The starting design is a 63-residue helical minibinder that lays its first helix across the surface of a eukaryotic superoxide dismutase. All structures and outcomes here come from computer prediction, with nothing measured in the lab.

Target sequence: MMLARAFSPARGLVAARLWWRQKHTLPDLPYDYGALEPTISAEIMQLHHSKHHQTHVNNLNVAEEKLAEAKARGDISTVIALAPALKFNGGGHINHSIFWQNLSPNGGEPEGDLLAAISRDFGSLENMKSQLATQTVAIQGSGWGWLGYNKQKGVLQIATCPNQDPLEATTGLVPLFGIDVWEHAYYLQYKNVRPDYVNAIWKVANWKDITARFNAAK

Starting binder sequence: QLTPEELERRLEWARIEFKDSVQAAKAQYAGAGDSDDADAEYREEMLEILERYREDVAEALAQ

A model of the two together, with the target as the first chain:
Amino acid sequence: MMLARAFSPARGLVAARLWWRQKHTLPDLPYDYGALEPTISAEIMQLHHSKHHQTHVNNLNVAEEKLAEAKARGDISTVIALAPALKFNGGGHINHSIFWQNLSPNGGEPEGDLLAAISRDFGSLENMKSQLATQTVAIQGSGWGWLGYNKQKGVLQIATCPNQDPLEATTGLVPLFGIDVWEHAYYLQYKNVRPDYVNAIWKVANWKDITARFNAAK
Amino acid sequence: QLTPEELERRLEWARIEFKDSVQAAKAQYAGAGDSDDADAEYREEMLEILERYREDVAEALAQ
Repeated sequence: MMLARAFSPARGLVAARLWWRQKHTLPDLPYDYGALEPTISAEIMQLHHSKHHQTHVNNLNVAEEKLAEAKARGDISTVIALAPALKFNGGGHINHSIFWQNLSPNGGEPEGDLLAAISRDFGSLENMKSQLATQTVAIQGSGWGWLGYNKQKGVLQIATCPNQDPLEATTGLVPLFGIDVWEHAYYLQYKNVRPDYVNAIWKVANWKDITARFNAAK
Repeated sequence: QLTPEELERRLEWARIEFKDSVQAAKAQYAGAGDSDDADAEYREEMLEILERYREDVAEALAQ
């Protein structure tokens, strides 16, 4: 993009800052709301995407606007005070943007280098799924379970994040596959049986997306 | 008129939205503890969350 090169510093200082600021938008799903039935109901997908993810986008844009204003007036206290809202809504936007791509009605199977890495680091695909399920189900309250890639060690790792904490920014792991266990993600369909949801979600895992993320990170 | 199943689903949704909103407020105000003004803003958000829940329940029961 060439927007920055188009502005004169003297006349466009405020306008350049506003033109450079990108508002976040709700990404479209790569499939219809009903495409993941019966694993994730259309009702859940619609609420999760159009209400919950949209709210993160709206609140992130508001928080970033407040951040820009606080920075422009040199208000370091307000900049610091905005950090929790930026992390929560920024993490929520990042996490859900990954989540929609991590899922597919036609996600395929793991193969090649990814399957080899899963076998090396977990012993088997089944062991990886079992370990991820155990840690994800055990999250107290709201959060995410993740299959991630540790670039420093060159290995796959499982981690959990509370609330909407973004995996990479808070742990250094590159996100490959995330399971959202906030109640809005499963409760209307699975009720209090979080393990059923966590085990079932693999039926709609987008292994093409997971493989692409792995290949880009390794 | 909502069927009993439809009513239960609406009430369940209201409870989920309430719990989500409370958790979101706690996460977004974490580490901001300071003056009486900051505490008042958090309390106002919590009151709005509770009122929204009461409205959702009332709307479901009125169907």

Near the start of helix 1, the binder's Arg9, Glu12 and Lys19 form salt bridges with the target's Glu43, Lys191 and Glu183, respectively. Binder Trp13 rests on target Leu47 and Leu188, and binder Ile16 sits among target Glu183, His184, Tyr187 and Leu188. Further along, the binder's Glu17, Asp20 and Gln23 hydrogen-bond to the target's His52, His184 and Asn163, while its Ala24, Ala27 and Gln28 gather around target Phe88. This design is the first running best. Mutations always refer to the binder, and each design is built on the running best and compared with it.

With E12R/I16K, computed binding goes down sharply. The model cannot place this binder reliably, so any explanation rests on the old contacts. Arg12 would put a positive charge beside target Lys191, where glutamate made a salt bridge, and Lys16 would bring a charge against the greasy side chains of target Tyr187 and Leu188.

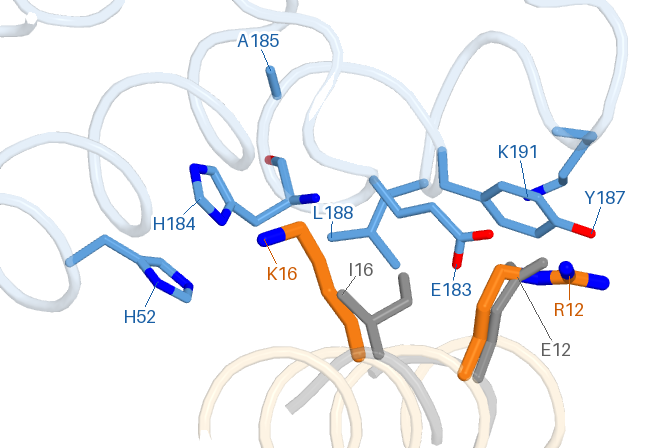
E12R/I16K laid onto the starting pose near target His184, Tyr187, Leu188 and Lys191, with old side chains gray, new ones orange and target residues blue. Throughout, dashed lines are the polar contacts of just the one model drawn; the text follows the consensus of the predictions, so the two can differ.

R9N/I16W is expected to be a much weaker binder. Asn9 gives up the salt bridge to target Glu43. Trp16 still touches target Glu183 and Tyr187 but no longer His184 or Leu188, which suggests that the large ring cannot settle where isoleucine did. Contacts are both gained and lost elsewhere.

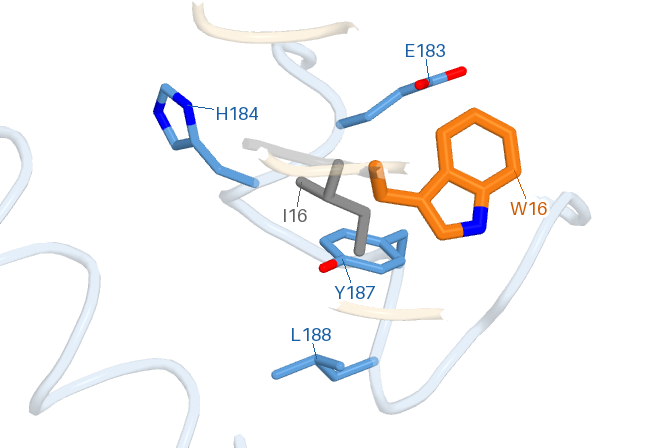
I16W beside target Glu183, His184, Tyr187 and Leu188.

I16Y/A24L is far less likely to bind, by the model, which finds no dependable placement for it. Both mutations add bulk on the binding face, one in the hollow by target Tyr187 and the other against target Phe88. Crowding at either site is plausible.

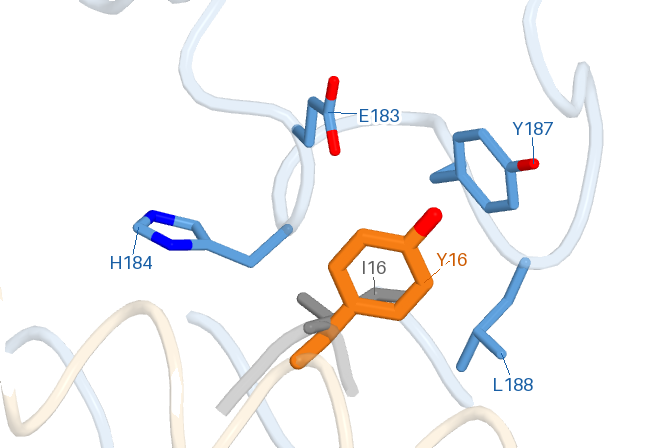
I16Y with target Glu183, His184, Tyr187 and Leu188.

I16L/Q23S leaves computed binding about level, and the starting design remains the running best. Leu16, the same size as isoleucine, keeps contact with target Glu183, Tyr187 and Leu188, though not His184. Ser23 stays against target Trp182 but drops the hydrogen bond to Asn163, which therefore seems dispensable here.

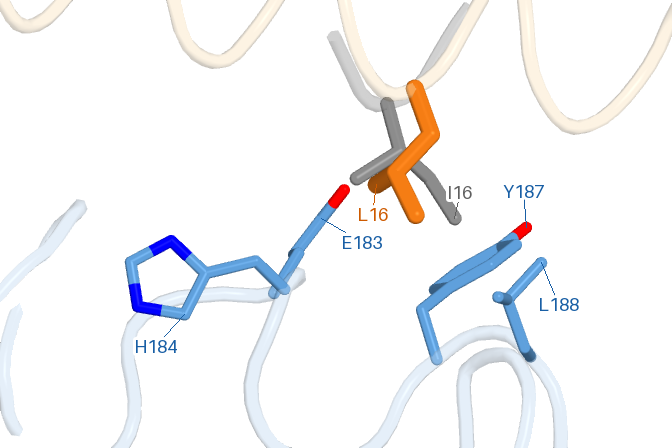
I16L among target Glu183, His184, Tyr187 and Leu188.

A24G/S35N is predicted to boost binding and becomes the running best. In the binder's loop, Ser35 had no lasting contact, whereas Asn35 hydrogen-bonds to target Ser77 and lies against Ala81. Gly24 only grazes target Phe88, but losing the methyl group may let the helix sit closer. Consistent with that, binder Gln28 gains a backbone hydrogen bond with target Ala85. The binder's Trp13 also picks up a hydrogen bond to target Glu43, and Glu41 on helix 2 pairs with target Lys66. The credit cannot be divided between the two mutations.

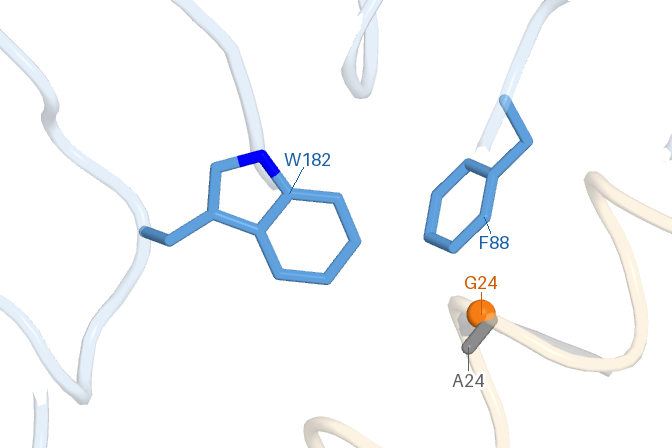
A24G next to target Phe88 and Trp182.

For W13Y/E41D, computed binding is essentially unchanged, and neither mutation is kept. Tyr13 loses the hydrogen bond to target Glu43 but still covers Leu47 and Leu188, and Asp41 preserves the salt bridge to target Lys66. An aromatic ring and a negative charge appear to be enough at these two sites.

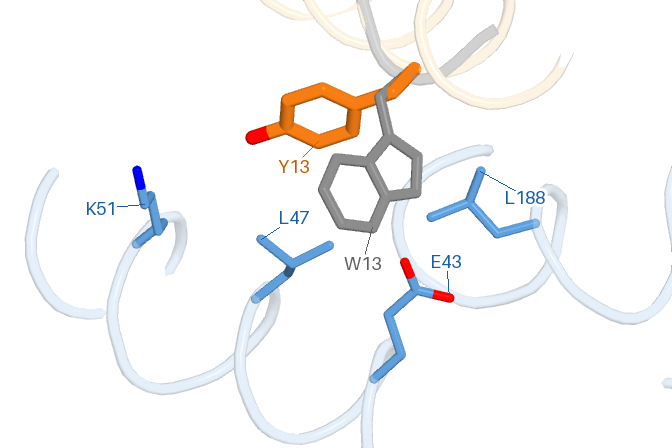
W13Y near target Glu43, Leu47, Lys51 and Leu188.

Y29V/A38L is predicted to diminish binding greatly. Leu38 makes fuller contact with target Ala81 than alanine did, while binder Asn35 loses its hydrogen bond to target Ser77. Position 29 only brushes target Pro84 before and after. These small shifts hardly explain the drop, though valine, a poor helix former, may weaken the binder's own fold.

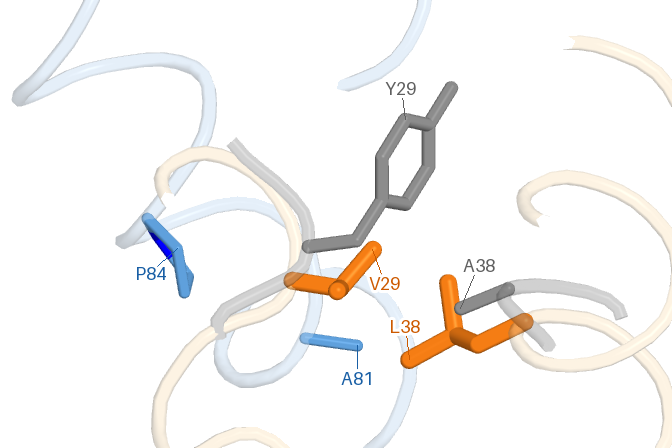
Y29V/A38L with target Ala81 and Pro84.

I16T/E45I is expected to be a weaker binder. Position 45 makes no lasting target contact in either form. The small, polar Thr16 retains only target Glu183, letting go of His184, Tyr187 and Leu188, and binder Asp20 ends up near the like charge of Glu183. The lost hydrophobic packing is the likelier cause.

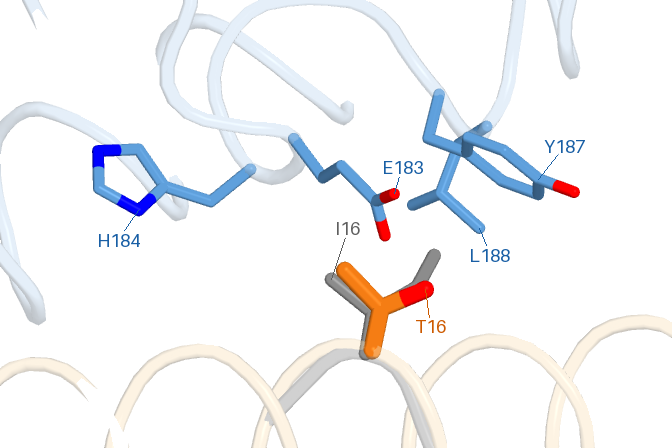
I16T beside target Glu183, His184, Tyr187 and Leu188.

Computed binding also goes down with E17L/G31Q. In the running best, Glu17 forms a salt bridge with target Lys51 and a hydrogen bond with His52, and leucine can make neither. Gln31 adds contact with target Pro84, but binder Ala27 comes away from target Phe88.

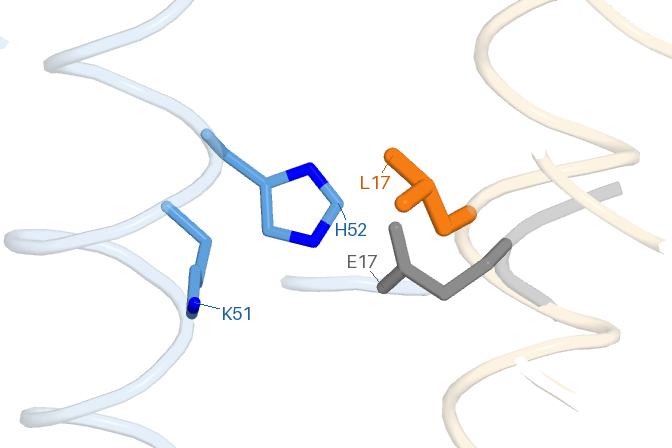
E17L facing target Lys51 and His52.

By the model, Q23H/Q28R is much less likely to bind. His23 remains on target Trp182 and trades a hydrogen bond to Asn163 for one to Ser142. Arg28 still lies against target Ala85 and Phe88, but loses both the hydrogen bond to Asn89 and the backbone bond with Ala85. Since position 23 tolerated serine earlier, suspicion falls more on Q28R, although histidine may bring problems of its own.

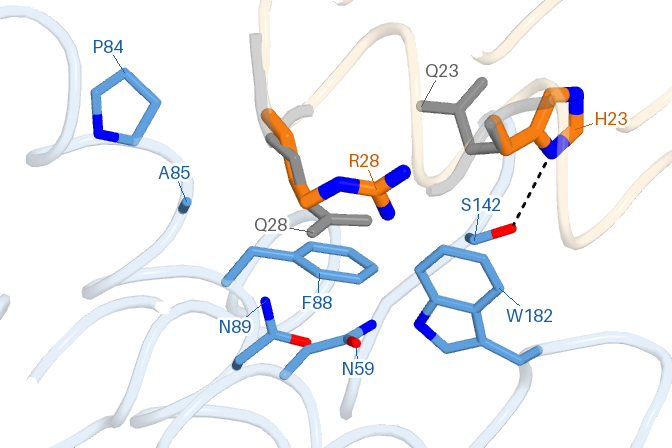
Q23H/Q28R among target Ala85, Phe88, Asn89, Ser142 and Trp182.

R9H/A30L makes little difference to computed binding and is not carried forward. His9 replaces the salt bridge to target Glu43 with a hydrogen bond and also touches Leu188, so a full positive charge seems unnecessary there. Leu30 finds no stable partner, where alanine just reached target Pro84.

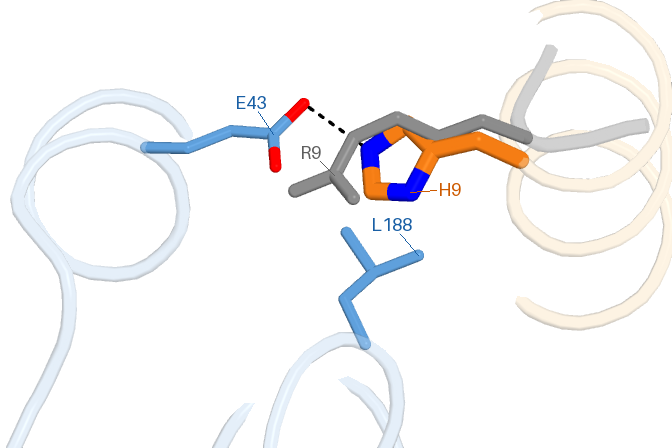
R9H with target Glu43 and Leu188.

W13F/A27I is expected to be a stronger binder and takes over as the running best. Phe13 keeps the packing on target Leu47 and Leu188 without tryptophan's hydrogen bond to Glu43. Ala27 touched only target Phe88, whereas Ile27 extends to Asn163 and Trp182 as well. Filling this largely aromatic patch with a larger hydrophobic side chain probably helps, though neither mutation is tested alone.

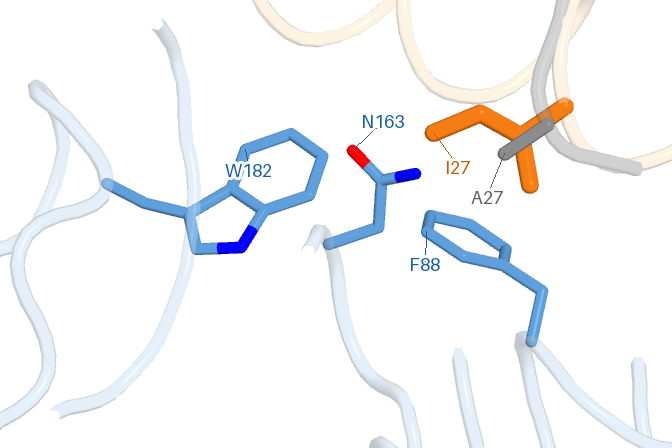
A27I against target Phe88, Asn163 and Trp182.

K19S/E41I sends computed binding far down. Ser19 no longer reaches target Glu183, and Ile41 touches target Lys66 without being able to pair with its charge. A new salt bridge between binder Asp37 and target Arg73 apparently does not make up for the lost ones, so at least one of them is likely to matter.

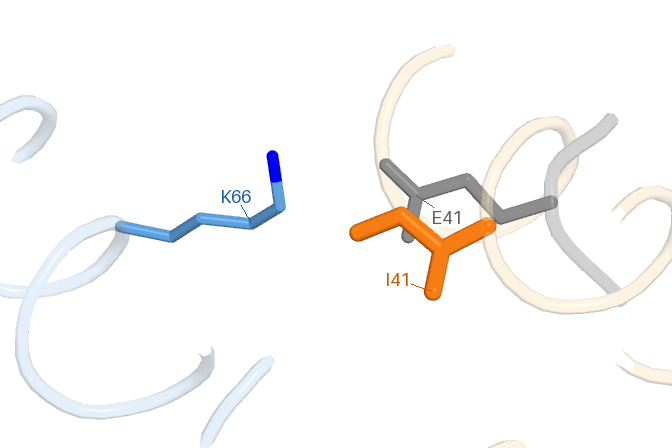
E41I next to target Lys66.

E17L/N35H is predicted to diminish binding severely. Leu17 again forfeits the polar contacts with target Lys51 and His52. In the running best, Asn35 hydrogen-bonds to target Ser77 and Thr78 and rests on Ala81, but His35 merely skims Ser77. Both designs carrying E17L fare worse, which points to a role for the glutamate, and the loosened loop may add to the loss.

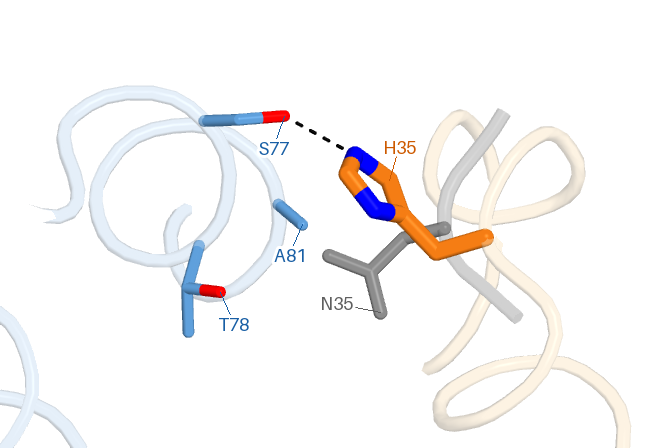
N35H near target Ser77, Thr78 and Ala81.

With G31Y/A38L, computed binding goes up, making this the running best. Gly31 offered the target nothing, while Tyr31 spreads its ring over target Ile80, Ala81 and Pro84. Leu38 meets the same nonpolar stretch at Ala81 and Leu82. This seems to outweigh binder Asn35 leaving target Ser77 and Ala81, and binder Ile27 leaving target Trp182. A38L also appeared in the poor Y29V design, so either Y29V was the trouble there or the leucine's value depends on its surroundings.

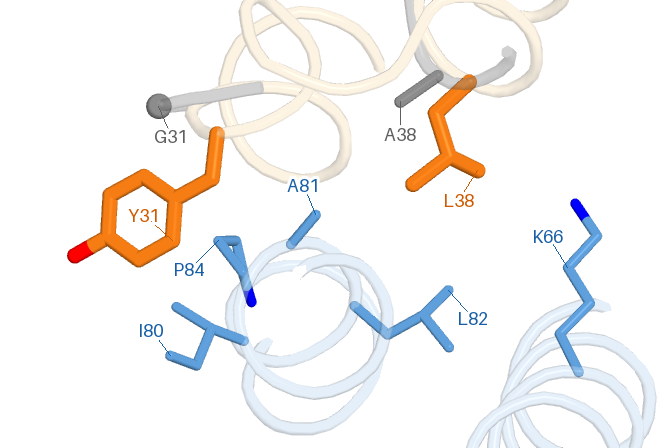
G31Y/A38L with target Lys66, Ile80, Ala81, Leu82 and Pro84.

R9L/I16V is about as likely to bind as the running best, by the model, and is not kept. Arg9 is by now only in slight contact with the target, and Leu9 instead leans on target Tyr187, Leu188 and Lys191. The smaller Val16 touches target Glu183 and Tyr187 but releases His184 and Leu188, and binder Glu12 loses its salt bridge to target Lys191. New contacts, including a salt bridge from binder Arg10 to target Glu43, may offset these losses.

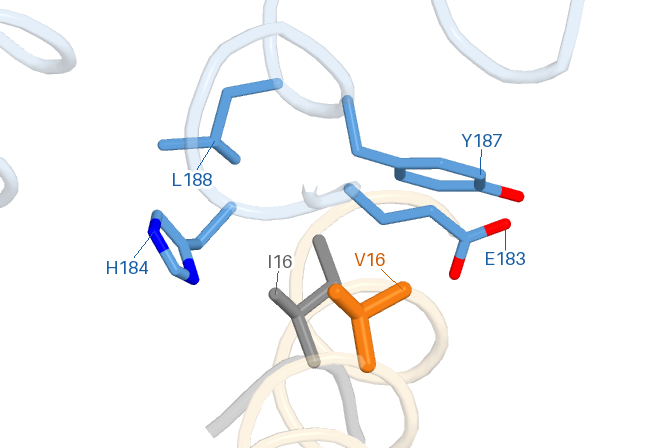
I16V among target Glu183, His184, Tyr187 and Leu188.

The best design overall carries W13F/A24G/A27I/G31Y/S35N/A38L. It is predicted to be a much stronger binder than the starting design, and the model is confident in its interface.

Final binder sequence: QLTPEELERRLEFARIEFKDSVQGAKIQYAYAGDNDDLDAEYREEMLEILERYREDVAEALAQ

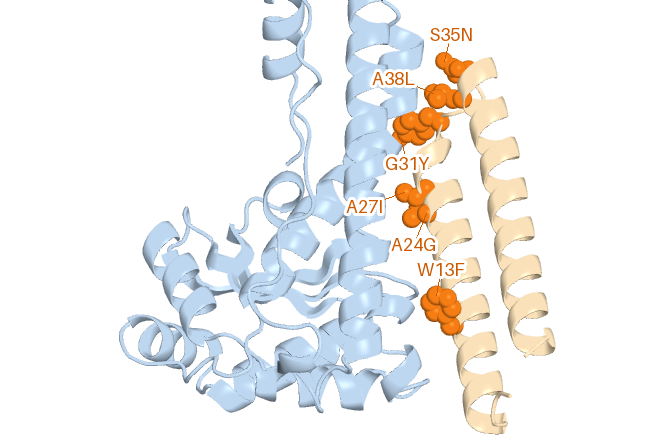
The final complex, with the target pale blue, the binder pale orange and the side chains that differ from the start shown as orange spheres.

Because mutations came in pairs, preferences at single positions are inferences. The predictions favor a binder whose first helix carries most of the interface, with an aromatic ring at position 13 over target Leu47 and Leu188, and a medium aliphatic side chain at 16 by target Tyr187. Isoleucine, leucine or valine fits at 16, whereas every design with a large aromatic, charged or polar residue there fares worse. Toward the other end, the favored combination is Gly24 and Ile27 near target Phe88, with Tyr31 and Leu38 covering the nonpolar surface from target Ile80 to Pro84.

Around that packing, the predictions favor keeping matched polar partners: binder Glu17 with target His52, Lys19 with Glu183, Gln28 with Asn89, Asn35 with Thr78, and an acid at 41 with Lys66. Binder Asp20, never mutated, holds its hydrogen bond to target His184 in the final design, and position 9 is comparatively forgiving. The changes to avoid are replacing those matched partners with hydrophobic, shorter or bulkier side chains, putting a positive charge at 12 beside target Lys191, and possibly adding bulk at 24 or valine at 29.